Engineer: How does a nanobody grip a surface that mixes acidic and basic side chains with exposed backbone, all of which water already solvates well? The target is a zinc-ribbon domain-containing protein from Halorussus.

Target sequence: MSDDANVSVDRTDREESGGDSEALRARVESLEETVETLTRRLSDLEGNVTWMARHQAAETGNGACPNCNTGGALTVERAPTGKKEVRCTNCDESLR

Starting nanobody, numbered sequentially along the chain: QVQLQESGGGLVQAGGSLRLSCAASGRTSGIYDMGWFRQAPGKEREFVAAVEWSDGSTYNADSVKGRFTISRDNAKNTVSLQMNSLKPEDTAVYYCAAEAATSSGPFSRWYWGQGTQVTVSS

Predicted starting complex, target first:
């Protein structure tokens, strides 16, 4: 977390300028963009890890759940339709 | 996230026909499979028929093959089950079910309707 203690005030007698609000809004906007970027990257990584976890469980019958992060929780089971699926025994989600 | 509403159940004589319908609402863009299951008193719920949403492929249990036909209406997010040549052993509560994506990415769950009673009398 970066420290905003470096923000300077150029005069003590007039601090009501719009500059402080504008600077703060710009920082909020930049952080929101960063959050968007990180969220997108996290989603991509989650997809990749889930694909790998699904294939590992299909090969070995076991694996860590990428949704709830519980080790050994993945199992290969029959879906209600009879199709094979990889399901987490802790959070009950199926991996697609 | 997905709500399922069944209709079309009732009382019918052996050899007769019924058509069940199930409408999906809510977050329907994430449906993978949708279909029908049934449960007779004192028995486990069993698979009847399903449609794979991506390509429209259908699957039937051996016990109903040739007698039941599942169909899909993409425009209404609806599946229907045409049940012909009904037998007393088909008596059960019929449940609509869908496998659909959850809000947590590449994960899914099964969602279930409340069921509709089908009774086949001799």
């Amino acid at each position: 977390m970066s420290d905003d203690a470096n923000v300077s005030v150029d005069r003590t007698d007039r601090e009501e300028s719009g500059g402080d609000s504008e600077a703060l809004r710009a920082r909020v906007e930049s952080l929101e963009e960063t959050v968007e970027t990180l969220t997108r990257r996290l989603s991509d990584l989650e997809g990749n890890v889930t694909w790998m976890a699904r294939h590992q469980a299909a090969e070995t019958g076991n694996g860590a759940c990428p949704n709830c992060n519980t080790g050994g929780a993945l199992t290969v089971e029959r879906a209600p339709t009879g199709k094979k699926e990889v399901r987490c025994t802790n959070c009950d989600e199926s991996l697609r | 996230q997905v709500q399922l509403q069944e209709s079309g159940g009732g009382l019918v004589q052996a050899g007769g026909s019924l058509r069940l319908s199930c409408a999906a609402s809510g977050r329907t863009s994430g449906i993978y499979d949708m279909g029908w299951f049934r449960q007779a008193p004192g028995k486990e719920r069993e698979f009847v028929a399903a449609v794979e949403w991506s390509d429209g492929s259908t699957y039937n249990a051996d016990s109903v093959k040739g007698r039941f036909t599942i169909s899909r209406d993409n425009a209404k997010n609806t599946v229907s089950l045409q049940m012909n040549s009904l037998k007393p052993e088909d008596t059960a509560v019929y449940y609509c079910a869908a496998e659909a994506a959850t809000s947590s990415g590449p994960f899914s769950r099964w969602y279930w309707g409340q069921g509709t009673q089908v009774t086949v009398s001799s």

Analyst: Everything said here about binding comes from computed structures and predicted outcomes, not measurements.

Engineer: The binder's F107, in CDR3, rests against target E46, P66, N67, E93 and L95. Does F107T make the association less stable?

Analyst: No, predicted stability is about the same. Threonine hydrogen-bonds to E93 and touches S94 and L95, perhaps offsetting the lost ring. F107 stays.

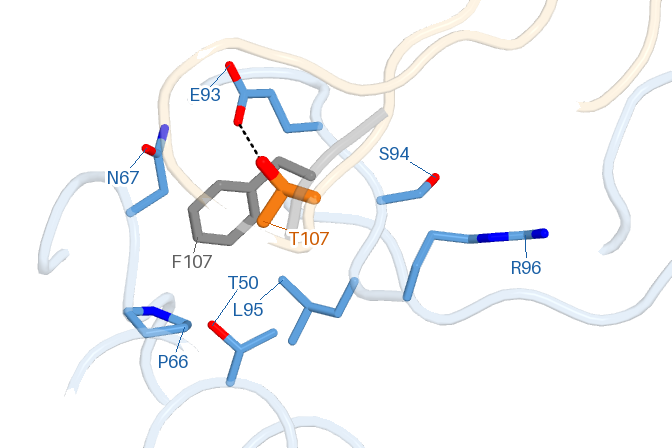
F107T near target E93, S94 and L95, with the old side chain gray, the new one orange and target residues blue. These views use one predicted model apiece and draw its polar contacts as dashes; only those that persist from model to model count as bonds in the text.

Engineer: Binder D33, in CDR1, forms a salt bridge with target K83. Would you expect D33E to loosen the hold?

Analyst: No, the modelled hold is essentially unchanged. The longer acid makes the same bridge, and the edit is not kept.

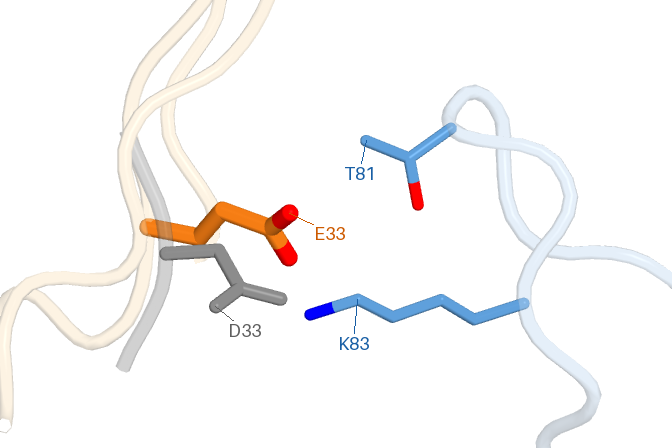
D33E beside target T81 and K83.

Engineer: In CDR3, S108 pairs backbone to backbone with target S94. Tell me what S108Y does to affinity.

Analyst: It leaves predicted affinity about level. Tyrosine keeps the pairing and leans on S94 and R96, but binder P106 loses its backbone bond to R96, possibly cancelling any gain. Serine stays.

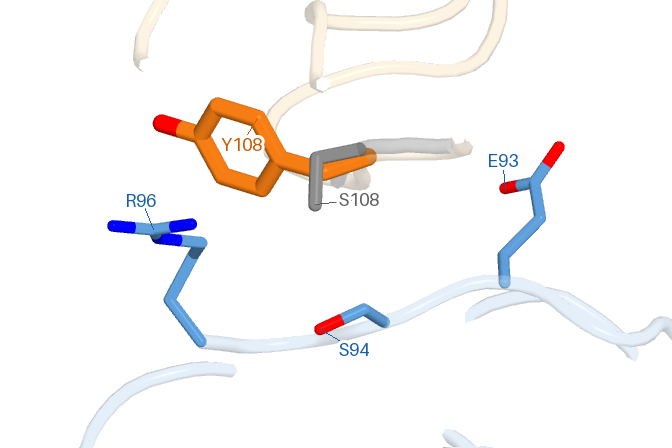
S108Y with target E93, S94 and R96.

Engineer: CDR1's Y32 lies against target R96. Imagine a mutant differing only by Y32D. How would its affinity compare?

Analyst: Predicted affinity is higher, making this the best design so far. Aspartate forms a salt bridge with R96, which binder E99 gives up, and binder A101 now touches that arginine. A compact acid here seems to suit R96 better than a ring.

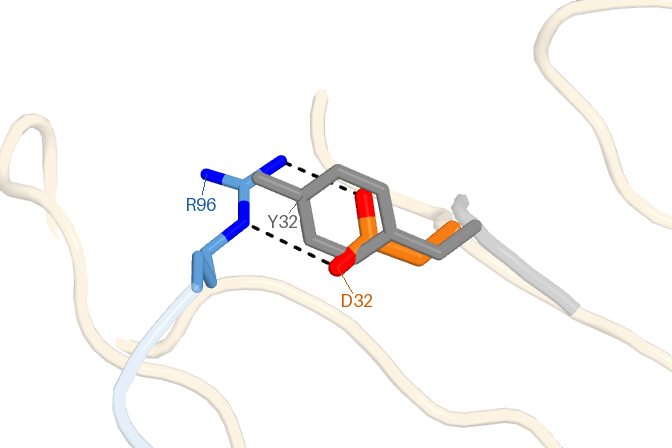
Y32D beside target R96.

Engineer: CDR3's R109 hydrogen-bonds to the target's C91 backbone and forms a salt bridge with E93. Following R109K, how does binding compare with the best design so far?

Analyst: It is predicted to bind comparably. Lysine touches D92 and E93 without either bond, so those bonds may contribute little. Arginine stays.

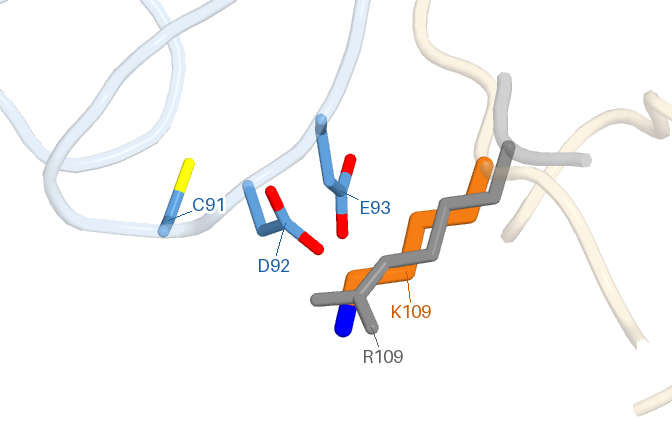
R109K with target C91, D92 and E93.

Engineer: G105, in CDR3, only grazes target E46 and R96. Report the expected outcome of G105P.

Analyst: Binding is likely greatly impaired, and the edit is dropped. No reliable bound arrangement emerges, so contacts cannot explain it. Proline restricts the backbone, which this version of the loop may not accommodate.

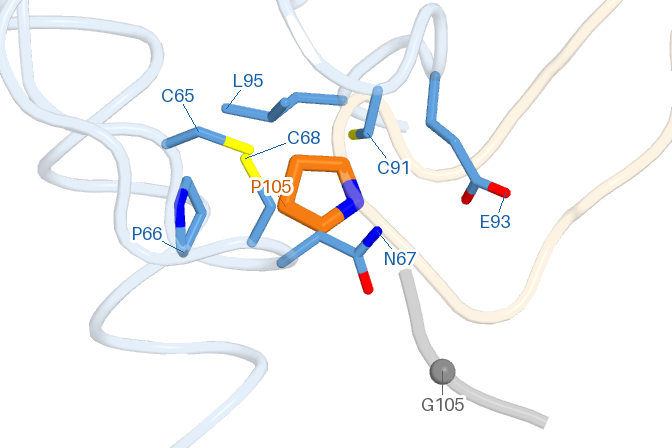
G105P laid onto the earlier design's pose, near target P66, N67, E93 and L95.

Engineer: Take G105D, F107Y and R109Q together. The glycine skims target E46 and R96, the phenylalanine meets P66, N67, E93 and L95, and the arginine bonds to C91 and E93. Is the association less stable?

Analyst: Yes, it is predicted to be far less stable, and all three are discarded. The mutant cannot be placed with confidence, and no single edit can be blamed.

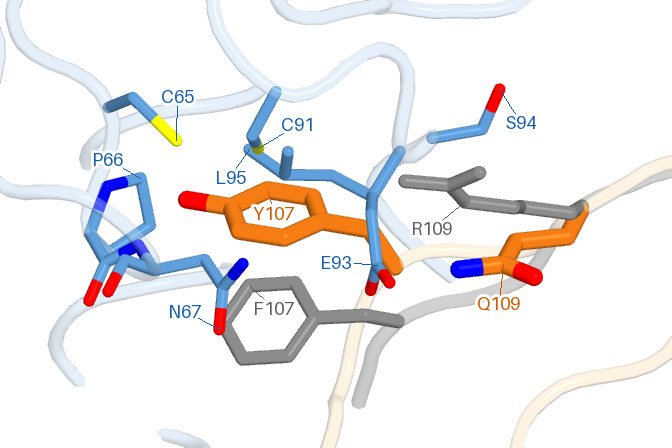
F107Y and R109Q laid onto the earlier design's pose, near target N67, C91, E93 and L95.

Engineer: CDR3's A101 touches target R96. Would you expect A101R to loosen the hold?

Analyst: Yes, the predicted hold loosens, so alanine stays. The binding geometry is uncertain, but a long positive side chain beside R96 could bring crowding and repulsion.

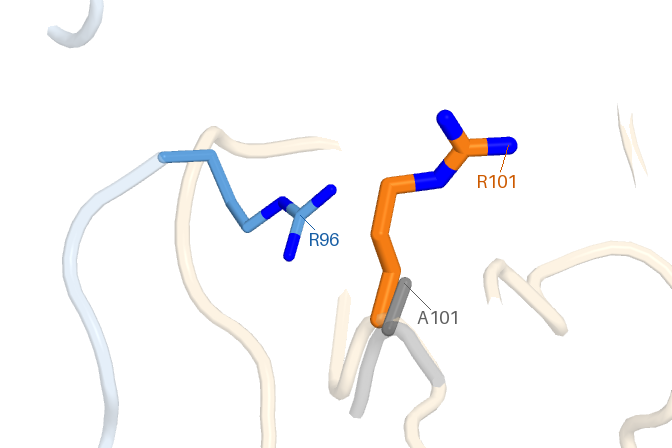
A101R beside target R96.

Engineer: Binder F107 still contacts target P66, N67, E93 and L95. What does F107N do to affinity?

Analyst: It lowers predicted affinity and is not kept. There is no dependable model of the complex, but since threonine was tolerated, being smaller and polar is evidently not enough.

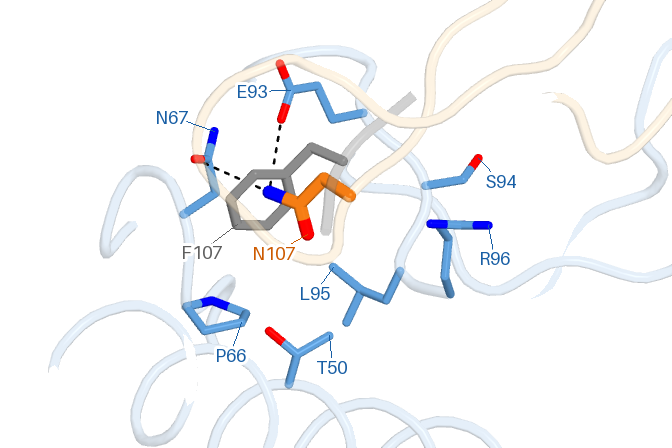
F107N among target P66, N67, E93 and L95.

Engineer: CDR3's P106 touches target helix residues E46 and T50, and shares a backbone bond with R96. How would a mutant with only P106Y compare?

Analyst: Its computed affinity is higher, and it becomes the best design so far. Tyrosine keeps the R96 bond, lies along S43, E46, G47 and T50, and hydrogen-bonds to the S43 backbone. Binder G105 also gains a backbone bond with R96. Target G47 has no side chain, which probably leaves room for a ring anchored by its hydroxyl.

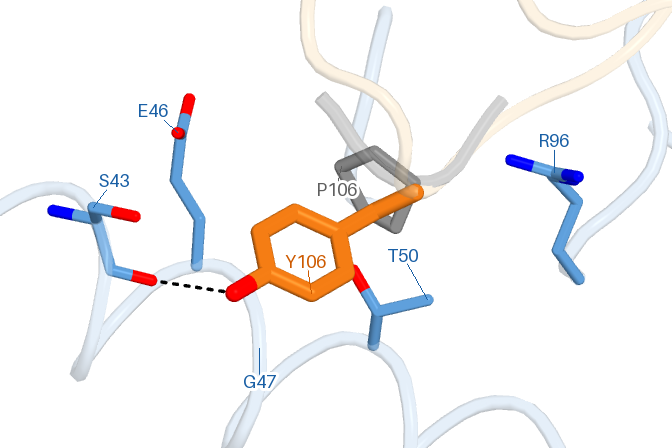
P106Y with target S43, E46, G47, T50 and R96.

Engineer: Binder S108 pairs with the target's S94 backbone and now touches R96. Following S108A, how does binding compare?

Analyst: Comparably, in the prediction. Alanine keeps both contacts, while binder E99 gains bonds to R87 and S94, and W110 leaves T81. Position 108 seems to work mainly through its backbone. Serine stays.

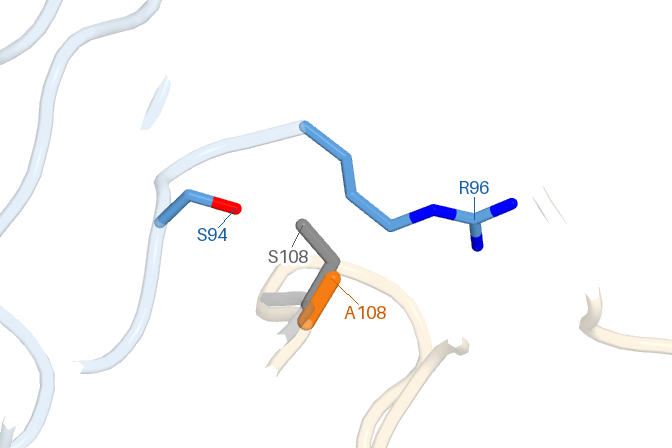
S108A beside target S94 and R96.

Engineer: With D32 and Y106 in place, binder F107 sits against target P66, N67, E93 and L95. What is the expected outcome of F107T here?

Analyst: Binding is likely improved, giving a new best design so far. Threonine touches N67 and S94 and hydrogen-bonds to E93, while binder T102 loses its bond to E93. This edit was neutral earlier, so context matters: perhaps the ring at 106 makes a second one dispensable.

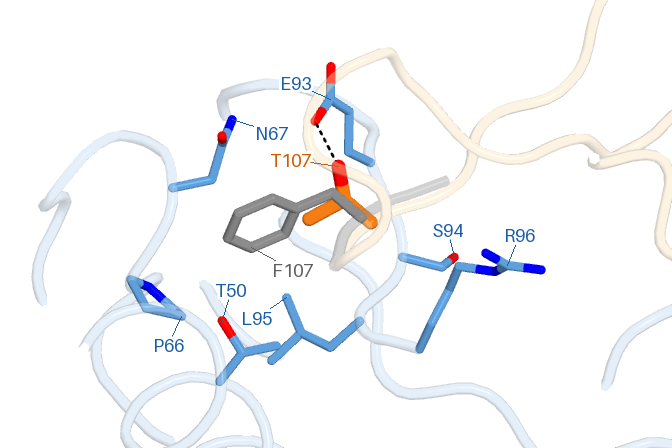
F107T among target N67, E93, S94 and L95.

Engineer: Binder D32 bridges to target R96, G105 has a backbone bond with R96, and R109 bonds to C91 and touches E93. Do D32Y, G105P and R109K together destabilize the association?

Analyst: Yes, modelled stability falls, and none is kept. Tyrosine merely rests on R96, whose bridge returns to binder E99. Proline makes no lasting contact, and lysine only brushes C91, D92 and E93. Losing the D32 bridge plausibly matters, though it is not isolated.

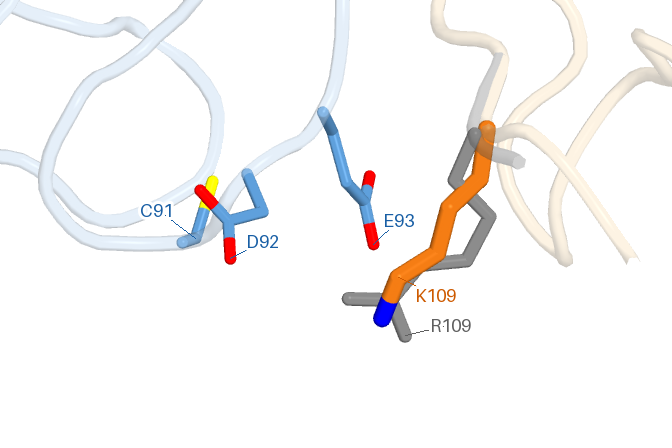
R109K, one of this mutant's edits, with target C91, D92 and E93.

Engineer: Now combine D32Y and R109K, at those same contacts, with S103E, where the CDR3 serine has no stable target partner. Would the hold loosen?

Analyst: Yes, the predicted hold is far looser, and the mutant is set aside. Tyrosine again replaces the D32 bridge with simple contact, lysine hardly reaches D92 and E93, and E103 finds no partner. The contacts do not explain why this loss is larger.

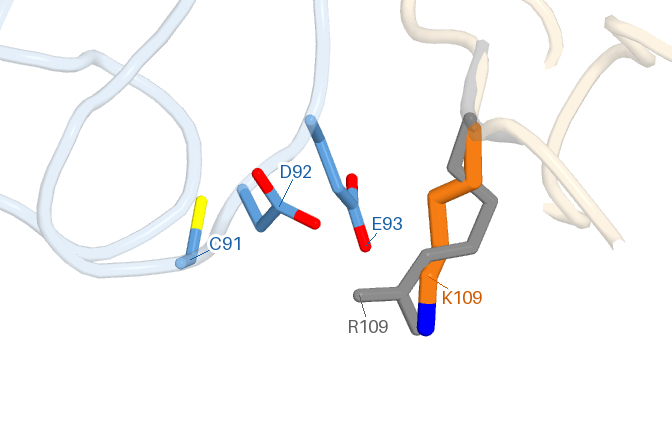
R109K from this combination, beside target C91, D92 and E93.

Engineer: Binder Y106 hydrogen-bonds to the backbone and side chain of target S43 and covers E46, G47 and T50. Tell me what Y106W does to affinity.

Analyst: It lowers predicted affinity, so tyrosine stays. Tryptophan keeps the R96 backbone bond and E46 contact, but shifts toward V49, P66 and N67. Extra bulk apparently cannot replace the fit and bonds at S43.

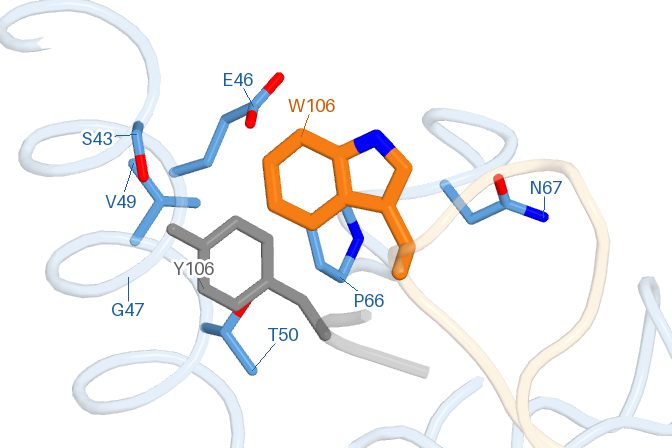
Y106W with target S43, E46, V49, P66 and N67.

Engineer: Imagine only D32H, at the binder's salt bridge with target R96. How would affinity compare?

Analyst: Predicted affinity is far lower, and aspartate stays. Histidine touches and hydrogen-bonds to R96, while binder A101 loses contact with it. A mostly neutral ring seems a poor substitute for negative charge.

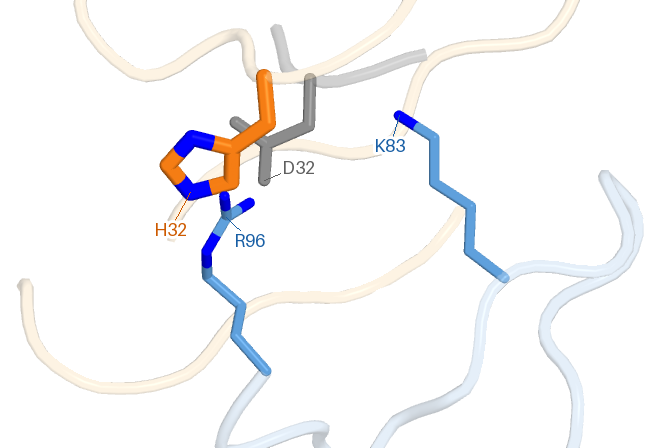
D32H with target K83 and R96.

Engineer: Binder D33 bridges to target K83 but sits near the like-charged E85, S104 in CDR3 has no steady partner, and G105 bonds to R96 through its backbone. Following D33E, S104N and G105P, how does binding compare?

Analyst: It is predicted to bind better, and all three enter the best design so far. E33 keeps K83 while clearing E85, N104 hydrogen-bonds to N67, and P105 retains the R96 bond. Binder E99 also bridges to K83, T102 regains its E93 bond, and W110 reaches A79. No edit earns the credit alone, but proline at 105 is evidently acceptable in this setting.

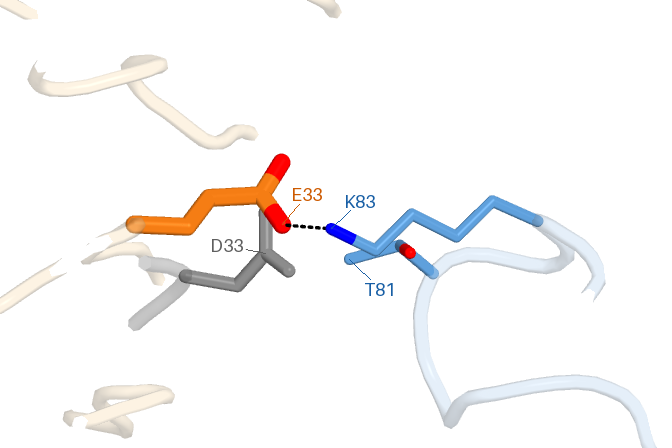
D33E, one of this mutant's edits, beside target T81 and K83.

Engineer: Binder R109 bonds to the target's C91 backbone and bridges to E93. Report the expected outcome of R109K in this design.

Analyst: Binding is likely comparable. Lysine keeps only simple contact with E93, again suggesting that arginine's bonds are not decisive. R109 stays.

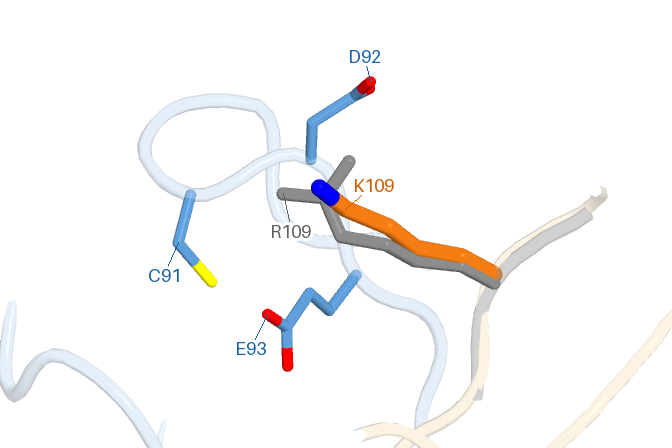
R109K near target C91, D92 and E93.

Engineer: Which design is best overall?

Analyst: The one carrying Y32D, D33E, S104N, G105P, P106Y and F107T. It is predicted to bind far better than the start, with moderate confidence in the interface.

Final sequence: QVQLQESGGGLVQAGGSLRLSCAASGRTSGIDEMGWFRQAPGKEREFVAAVEWSDGSTYNADSVKGRFTISRDNAKNTVSLQMNSLKPEDTAVYYCAAEAATSNPYTSRWYWGQGTQVTVSS

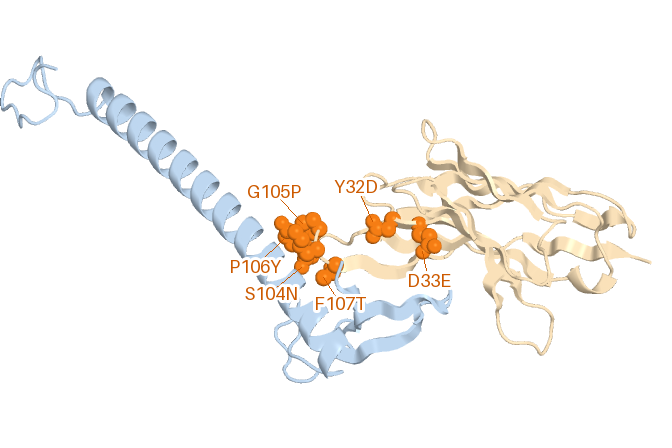
The final complex, target pale blue and binder pale orange, with side chains that differ from the start as orange spheres.

Engineer: What does this target want from a binder?

Analyst: The predictions favor acids facing its basic residues: aspartate at binder position 32 for target R96, and either acid at 33 for K83. They favor tyrosine at 106 along the target helix and, alongside it, threonine at 107 for E93. Binder 106 and 108 make backbone bonds with R96 and S94, while F37, F47, W110 and W112 cover the target's P80 and T81. Position 108 tolerates varied side chains, and 109 takes arginine or lysine.

They disfavor tyrosine or histidine at 32, arginine at 101, tryptophan at 106 and asparagine at 107. Proline at 105 appears in an improved design only alongside E33 and N104, so it should be judged with its surroundings.